An aspartate sits in the middle of the binding site on this DinB-like domain-containing protein from Bacteroidota, on a helix with hydrophobic side chains to one side and histidines to the other.

Target sequence: MDNFIQDFEVLIAAFPSELSAIDTIAFSAKPVPERWSKKEILGHLIDSAMTNYLRFIRAQSEENPQIFYTQDDFCENANYQQSETKQLLDLWLALNKQLLFLFKTLITKSLTMRKCNDLTLAFLMEDYVAHLNHHRQQILS

Starting nanobody (VHH) sequence: QLQLVESGGGLVQAGGSMRLSCAASRNLDDRLEGWHRQAPGKQRELVAKIRYDEPYVADSVKGRFTISRDNTKNTVYLQMNSLKVEDTAVYYCAAIADDNFKLYWGQGTQVTVSS

The predicted pose of the binder on its target:
């Protein structure tokens, strides 16, 4: 059950320096206009962290809340391509440190079988970490 | 709106090979993509899926079919080798392609394996 918590801890510790090692031009380059740059993928991870934070908060009080966002619009409207990279890294790190704390809290309080978007918080926590690792591999490749 | 477009189907001799493609109309989150098939008079069944680059193939096609992804083209492939007559079906691409977990389906592509 807690294997993804350890993975999440490792990710939080390692990813900032892995990101900082990427060439600035390569980080912001779009493969084609229709696809995200590595920088925009980092932006998407911030959007996912923010949205999922709300899911994990509201599901503790509301029964099975339905919480959606338009991820392409968020990424475009946030203007990540023009944002300062250090600012994005700081935001990503802060959000994910708080999410890690919240995951541990949900486990300790035995609230992981509560639901959001028709899925258990246990599944959503595991999926959040898997999604983060997937995009980490995408950025580092 | 996200659209999934299958291609690559058609007629093939038993023992042959075929590659199906599923192209997405926009950037994908890559949570889960898969291929299902429906033979005449049968229920739609999972053939293969890939979740965050972890592939799975159904036992009935294990060793013969492979699923893969090309993120530069927003495309998922089903490589089908050693095809059998019983693989004849309409093949459907499916995806959970965003952070909301909404399921999307393609329109299907016919695969016919002749003996």
């Amino acid at each position: 059950m807690d294997n993804f918590i350890q993975d999440f801890e490792v990710l939080i510790a390692a990813f900032p320096s892995e990101l900082s090692a990427i060439d600035t031009i390569a980080f912001s380059a779009k493969p084609v206009p229709e696809r995200w740059s590595k920088k925009e993928i980092l932006g998407h991870l911030i959007d996912s962290a923010m949205t999922n934070y709300l899911r994990f908060i509201r599901a503790q009080s509301e029964e099975n809340p339905q919480i959606f966002y338009t991820q392409d619009d968020f990424c475009e409207n946030a203007n990540y391509q023009q944002s300062e990279t250090k600012q994005l890294l700081d935001l990503w790190l802060a959000l994910n440190k708080q999410l890690l704390f919240l995951f541990k809290t949900l486990i300790t309080k035995s609230l992981t079988m509560r639901k959001c978007n028709d899925l258990t918080l246990a599944f959503l926590m595991e999926d959040y970490v898997a999604h983060l690792n997937h995009h980490r591999q995408q950025i580092l490749s | 709106q996200l659209q999934l477009v299958e291609s690559g189907g058609g007629l093939v001799q038993a023992g042959g090979s075929m590659r199906l493609s599923c192209a997405a109309s926009r950037n994908l989150d890559d949570r889960l993509e898969g291929w299902h098939r429906q033979a005449p008079g049968k229920q739609r069944e999972l053939v293969a899926k890939i979740r965050y680059d972890e592939p799975y193939v159904a036992d009935s096609v294990k060793g013969r079919f492979t699923i893969s992804r090309d993120n530069t083209k927003n495309t998922v492939y089903l490589q089908m080798n050693s095809l059998k007559v019983e693989d004849t079906a309409v093949y459907y691409c499916a995806a959970i392609a965003d952070d909301n977990f909404k399921l999307y389906w393609g329109q299907g592509t016919q695969v016919t394996v002749s003996s």

All structures and outcomes here are computed predictions, with nothing measured in a laboratory. Numbering is sequential along each chain and follows no antibody scheme.

In the starting complex, that aspartate, target Asp127, meets binder Arg31 from CDR1, Arg51 and Tyr52 from CDR2, and Phe101 from CDR3. CDR3 also reaches target Arg55 and the loop carrying Phe68 and Tyr69. Every mutation is in the binder, and each mutant is built from and compared with the reference, the best design up to that point.

## Mutant 1: Phe101Ile

Phe101 in CDR3 rests against target Leu119, Phe123, Leu124 and Asp127. Replacing it with isoleucine is predicted to impair binding severely, and the mutant cannot be placed reliably on the target. Hydrophobicity alone seems insufficient here, perhaps because a short, branched side chain cannot cover the same surface as a ring.

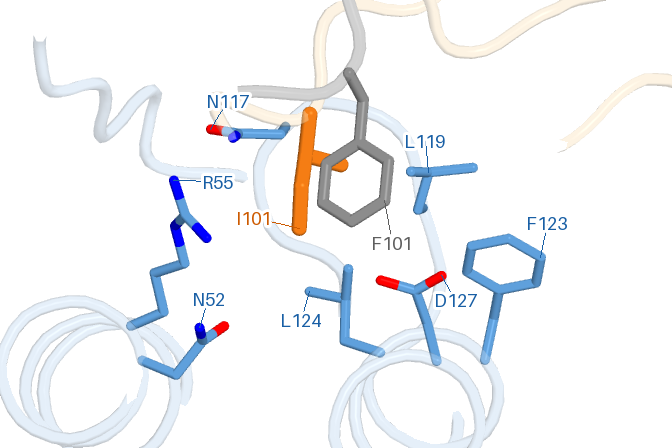
Phe101Ile, with the old side chain in gray, the new one in orange, and target residues including Leu119, Phe123, Leu124 and Asp127 in blue. Each close-up shows one of several predicted models, with close polar atoms joined by dashes; only those that persist from model to model count as bonds in the text.

## Mutant 2: Arg31Ser/Arg51Ser

Binder Arg31 forms a salt bridge with target Asp127 and leans on His131, while binder Arg51 pairs with target Glu126 and Asp127. With serine at both positions, predicted affinity decreases sharply. No dependable complex emerges. Losing positive charge opposite the acidic pair is a likely cause, although the two mutations are not separated here.

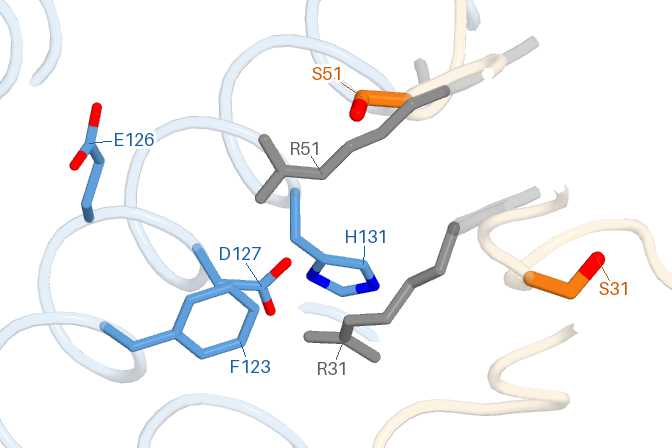
Arg31Ser/Arg51Ser beside target Phe123, Glu126, Asp127 and His131.

## Mutant 3: Asp30Leu/Phe101Tyr

Asp30 in CDR1 lies against target His134 and hydrogen-bonds to it, and binder Phe101 covers the hydrophobic patch beside target Asp127. Together the mutations are predicted to improve binding, and this mutant becomes the reference.

Leu30 only grazes His134, whereas Tyr101 keeps the ring's contacts and adds a hydrogen bond to Asp127. Binder Tyr52 also gains a bond to the backbone of target His131. The added hydroxyl is a plausible source of the gain, but neither mutation is tested alone.

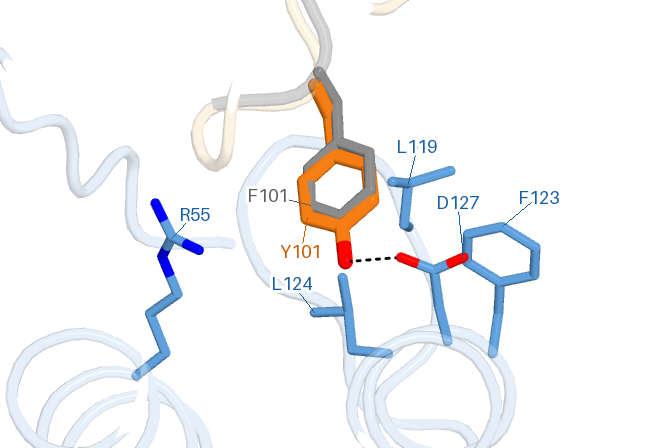
Phe101Tyr among target Arg55, Leu119, Phe123, Leu124 and Asp127.

## Mutant 4: Arg31Ser

Serine replaces the CDR1 arginine that contacts target Asp127 and His131, this time with binder Arg51 in place. Predicted binding is greatly reduced. Ser31 makes no lasting contact, and binder Asp29 loses its hydrogen bonds to target His44, His131 and His135. Serine presumably lacks both the reach and the charge to engage Asp127, and Arg51 does not compensate.

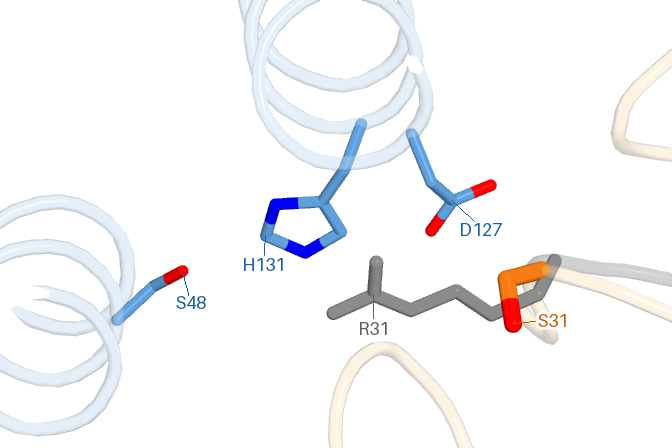
Arg31Ser with target Ser48, Asp127 and His131.

## Mutant 5: Arg31Asn/Arg51Ser

The arginines facing target Glu126 and Asp127 become asparagine in CDR1 and serine in CDR2. This mutant is expected to be a far weaker binder, and its position on the target is uncertain. Asparagine can donate hydrogen bonds, but neutral polar groups apparently cannot stand in for these salt bridges.

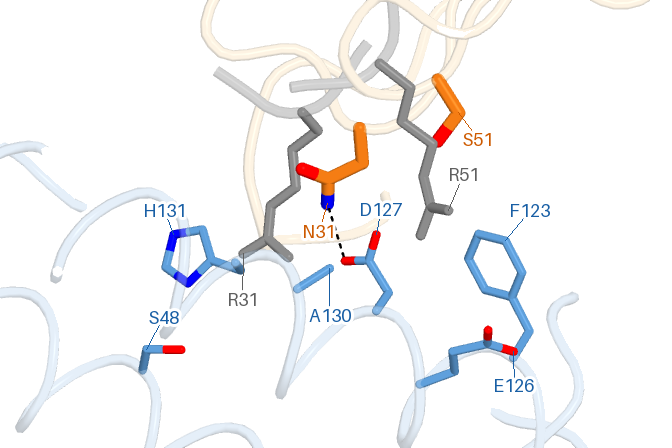
Arg31Asn/Arg51Ser near target Phe123, Glu126, Asp127, Ala130 and His131.

## Mutant 6: Tyr52Ile

Tyr52 in CDR2 lies along target Ala130, His131 and His134, hydrogen-bonding to Asp127 and the His131 backbone. Isoleucine here is expected to reduce affinity substantially. The new side chain merely brushes Ala130, which suggests that this face of the helix needs the breadth of a ring, its hydroxyl, or both.

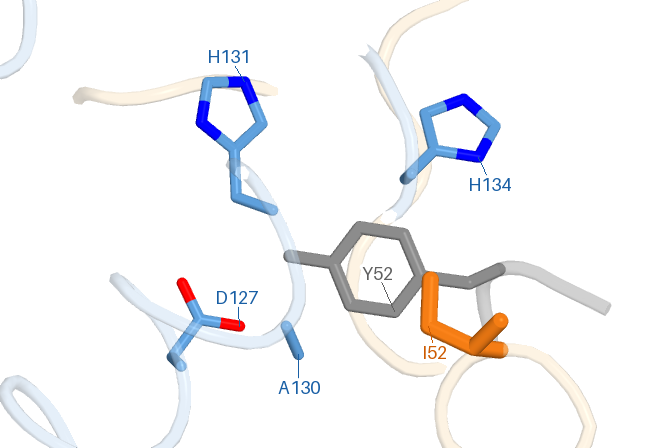
Tyr52Ile opposite target Asp127, Ala130, His131 and His134.

## Mutant 7: Lys102Arg

Lys102 in CDR3 has no persistent contact with the target. With arginine in its place, predicted binding is essentially unchanged, so the reference keeps lysine. Arg102 does reach target Phe68, but in this background the contact brings no evident benefit.

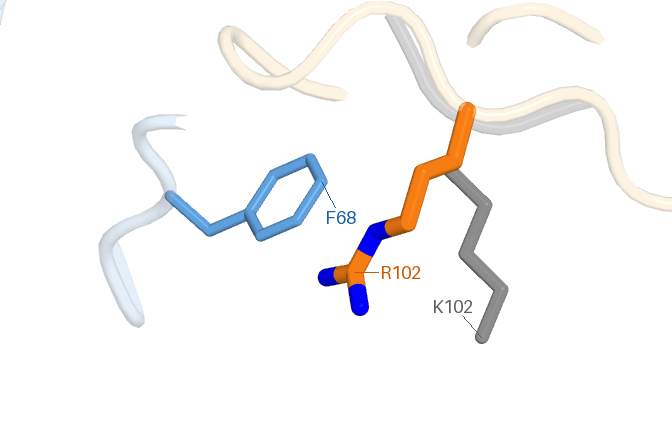
Lys102Arg and target Phe68.

## Mutant 8: Asn27Tyr/Tyr52Thr

Asn27 in CDR1 makes only glancing contact with target Arg35, while binder Tyr52 spans the target helix from Asp127 to His134. The pair of mutations is predicted to impair binding heavily, leaving no trustworthy arrangement to inspect. Threonine is short and branched like isoleucine, so the loss of Tyr52 may be explanation enough, though Tyr27 could contribute.

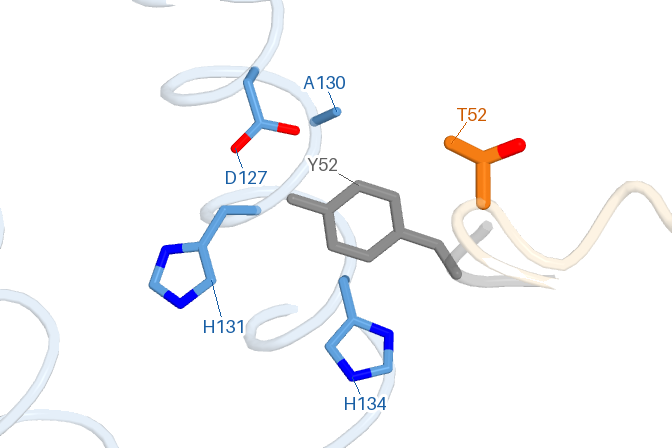
Tyr52Thr, overlaid on the earlier design's pose, with target Asp127, Ala130, His131 and His134.

## Mutant 9: Tyr101Asn

Binder Tyr101 contacts target Leu119, Phe123 and Leu124 and hydrogen-bonds to Asp127. On mutation to asparagine, predicted affinity decreases steeply. The binder shifts, and Asn101 bonds to target Arg55 and Asp127 and touches Leu124, but not Leu119 or Phe123. As isoleucine also fares poorly here, the position seems to need an aromatic ring, for which polar bonds are no substitute.

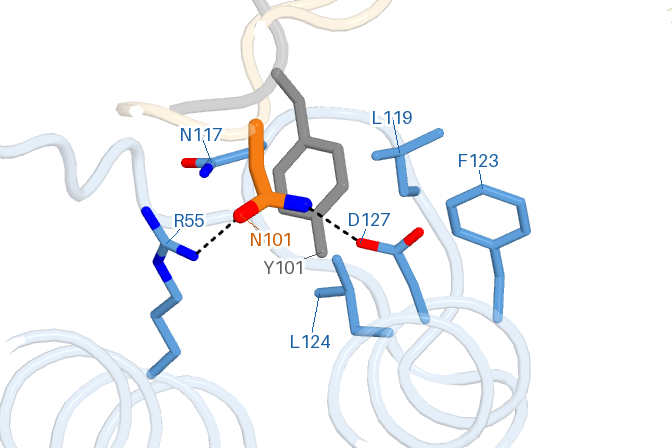
Tyr101Asn amid target Arg55, Asn117, Leu119, Phe123, Leu124 and Asp127.

## Mutant 10: Asp53Gly/Asn100Ser

Asp53 in CDR2 has no stable target partner. Asn100 in CDR3 sits against target Phe68 and hydrogen-bonds to Arg55, the Tyr69 backbone and, through its own backbone, Asn117. Predicted binding is improved, and both mutations pass into the reference.

Gly53 likewise stays clear of the target. Ser100 gives up Phe68, keeps the Tyr69 and Asn117 bonds, and holds Arg55 through its backbone. The binder moves, bringing its Leu32, Arg51 and Asp98 against target Phe123, Ala130 and Gln71, respectively. A smaller residue at position 100 may permit this reseating. Binder Asp29 loses its bonds to the target histidines, so these appear dispensable.

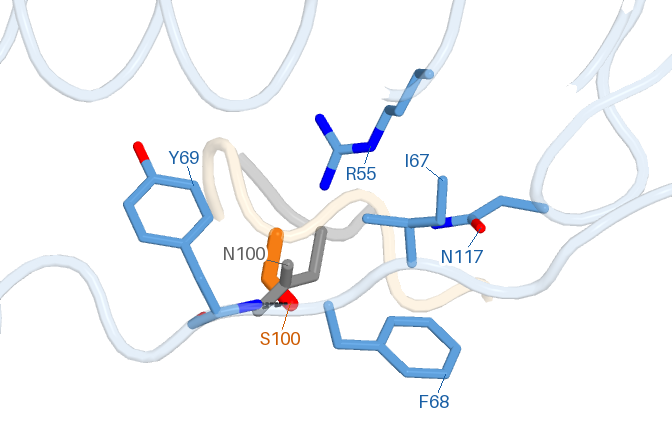
Asn100Ser next to target Arg55, Ile67, Phe68, Tyr69 and Asn117.

## Mutant 11: Ser100Asn

Binder Ser100, bonded to target Arg55, Tyr69 and Asn117, reverts to asparagine while Gly53 stays. The reversion is expected to reduce affinity. Asn100 regains target Phe68 and binder Asp29 recovers bonds to target His44 and His131, but the binder shifts and the contacts just gained by Leu32, Arg51 and Asp98 disappear. This isolates a benefit of serine, probably through the seating it allows.

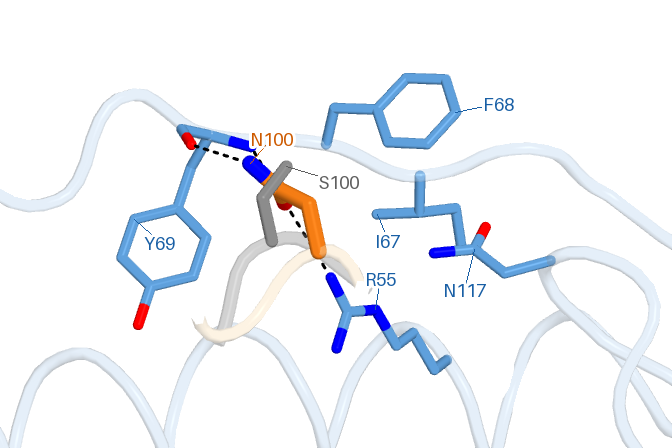
Ser100Asn with target Arg55, Ile67, Phe68, Tyr69 and Asn117.

## Mutant 12: Tyr101Phe/Leu103Ile

Binder Tyr101 now nestles among target Arg55, Asn117, Leu119 and Leu124, still bonded to Asp127. Leu103, further along CDR3, skims target Asp118 and Leu119. The double mutant is expected to be a much weaker binder, with no well-defined docking. Loss of the hydroxyl bond to Asp127 is a reasonable suspect, but the starting design docks with phenylalanine, and branching close to the backbone at Ile103 could also disturb the loop.

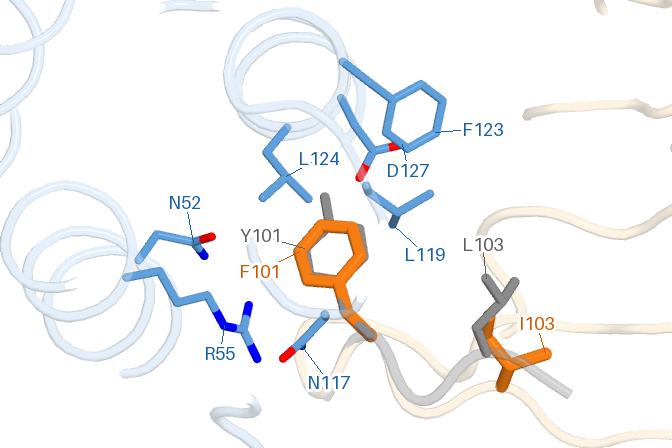
Tyr101Phe/Leu103Ile near target Arg55, Asn117, Leu119, Leu124 and Asp127.

## Mutant 13: Ile96Val

Ile96 in CDR3 presses against target Phe123. When it is shortened by one carbon to valine, predicted binding is reduced. Val96 falls short of the target, and neighboring CDR3 contacts with target Arg55 and Asn117 thin out. Binder Lys49 and Leu103 pick up contacts with target Phe123 and Leu119, but these seemingly do not replace the reach of isoleucine.

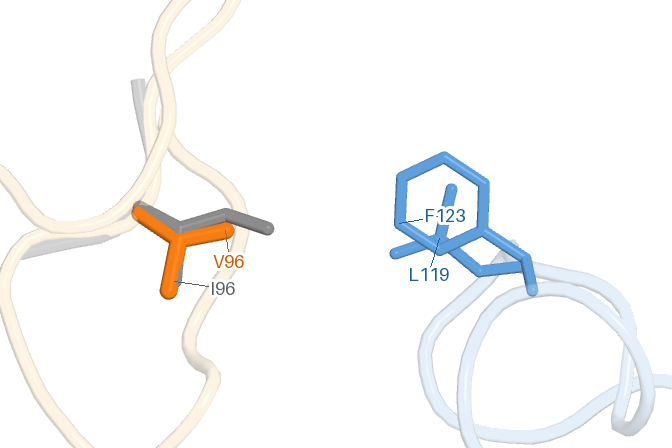
Ile96Val facing target Leu119 and Phe123.

## Mutant 14: Arg31Ser

Serine is tried again in the reseated binder, where Arg31 still pairs with target Asp127 and touches His131. Predicted affinity decreases by a wide margin, and no reliable complex forms. The dependence on this salt bridge appears to survive the change in seating.

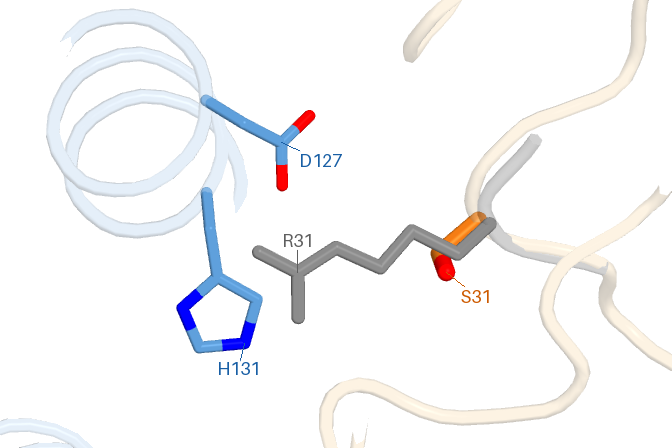
Arg31Ser alongside target Asp127 and His131.

## Mutant 15: Lys102Arg

In the current reference, unlike that of mutant 7, binder Lys102 already lies against target Phe68. Arginine is now expected to enhance affinity, and it is carried forward. Arg102 keeps the Phe68 contact, while binder Arg31 parts from target His131. The contacts alone do not explain the gain. The flat guanidinium group may suit the aromatic ring better than an amine does, but only once the loop is suitably placed.

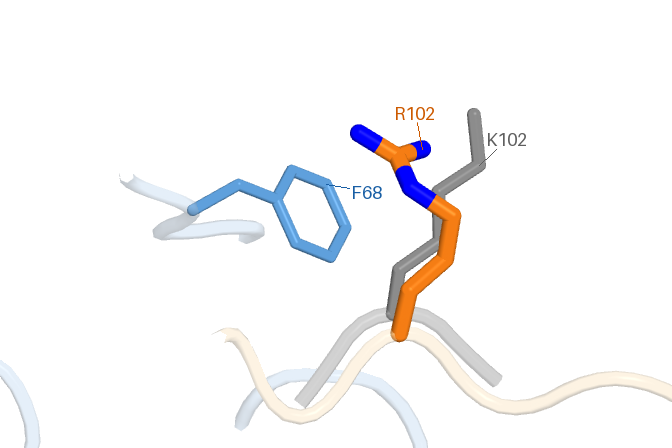
Lys102Arg beside target Phe68.

## Mutant 16: Ser100Leu

Leucine replaces the small CDR3 serine that bonds to target Arg55, Asn117 and the Tyr69 backbone. The mutation is predicted to impair binding strongly. Leu100 makes only faint contact with target Phe68 and Tyr69. Binder Asp98 loses target Gln71, and binder Asp99 loses its contact with target His44 and its bond to Ser48. A bulky nonpolar group probably dislodges this closely fitted polar stretch.

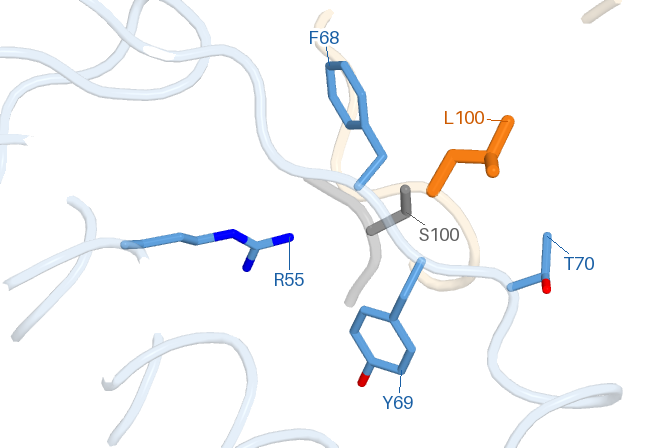
Ser100Leu near target Arg55, Phe68, Tyr69 and Thr70.

## Mutant 17: Arg31Lys/Leu103Asn

Binder Arg31 holds its salt bridge to target Asp127, and binder Leu103 lies at the fringe of target Asn117, Asp118 and Leu119. With lysine and asparagine substituted, predicted binding is drastically reduced, and the binder's placement is unresolved. Lysine keeps the charge, so the length and forked tip of arginine may matter too, but the loss could equally involve Asn103.

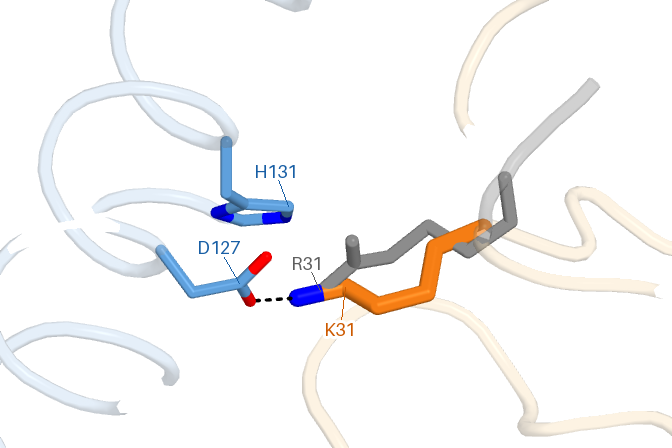
Arg31Lys with target Asp127 and His131.

## The resulting design and the target's preferences

The best design is mutant 15, which carries Asp30Leu/Asp53Gly/Asn100Ser/Phe101Tyr/Lys102Arg. Its interface is modelled with confidence, and it is expected to be a far stronger binder than the starting nanobody.

Final sequence: QLQLVESGGGLVQAGGSMRLSCAASRNLDLRLEGWHRQAPGKQRELVAKIRYGEPYVADSVKGRFTISRDNTKNTVYLQMNSLKVEDTAVYYCAAIADDSYRLYWGQGTQVTVSS

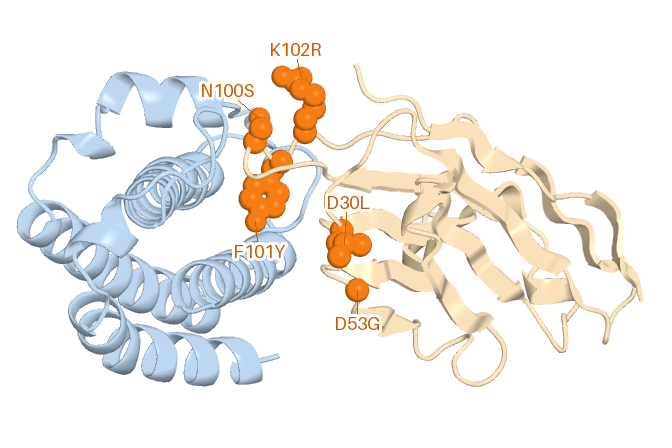
The whole final complex, with the target in pale blue, the binder in pale orange, and side chains that differ from the start as orange spheres.

The predictions favor a binder that surrounds target Asp127 with charged and aromatic partners. Arginine is preferred at binder position 31. Arg51 adds salt bridges to target Glu126 and Asp127, although it is never mutated alone. Position 101 favors a ring against target Leu119 and Leu124, probably best as a tyrosine that also bonds to Asp127, and position 52 favors tyrosine against target His131 and His134.

Around this core, the predictions favor isoleucine at binder position 96 to reach target Phe123, a small serine at 100 beside target Arg55 and Tyr69, and, in that seating, arginine at 102 against target Phe68. Binder Leu30 and Gly53 have no demonstrated benefit of their own. The changes to avoid are short neutral residues at 31, smaller nonaromatic residues at 52 or 101, a shorter side chain at 96, and added bulk at 100.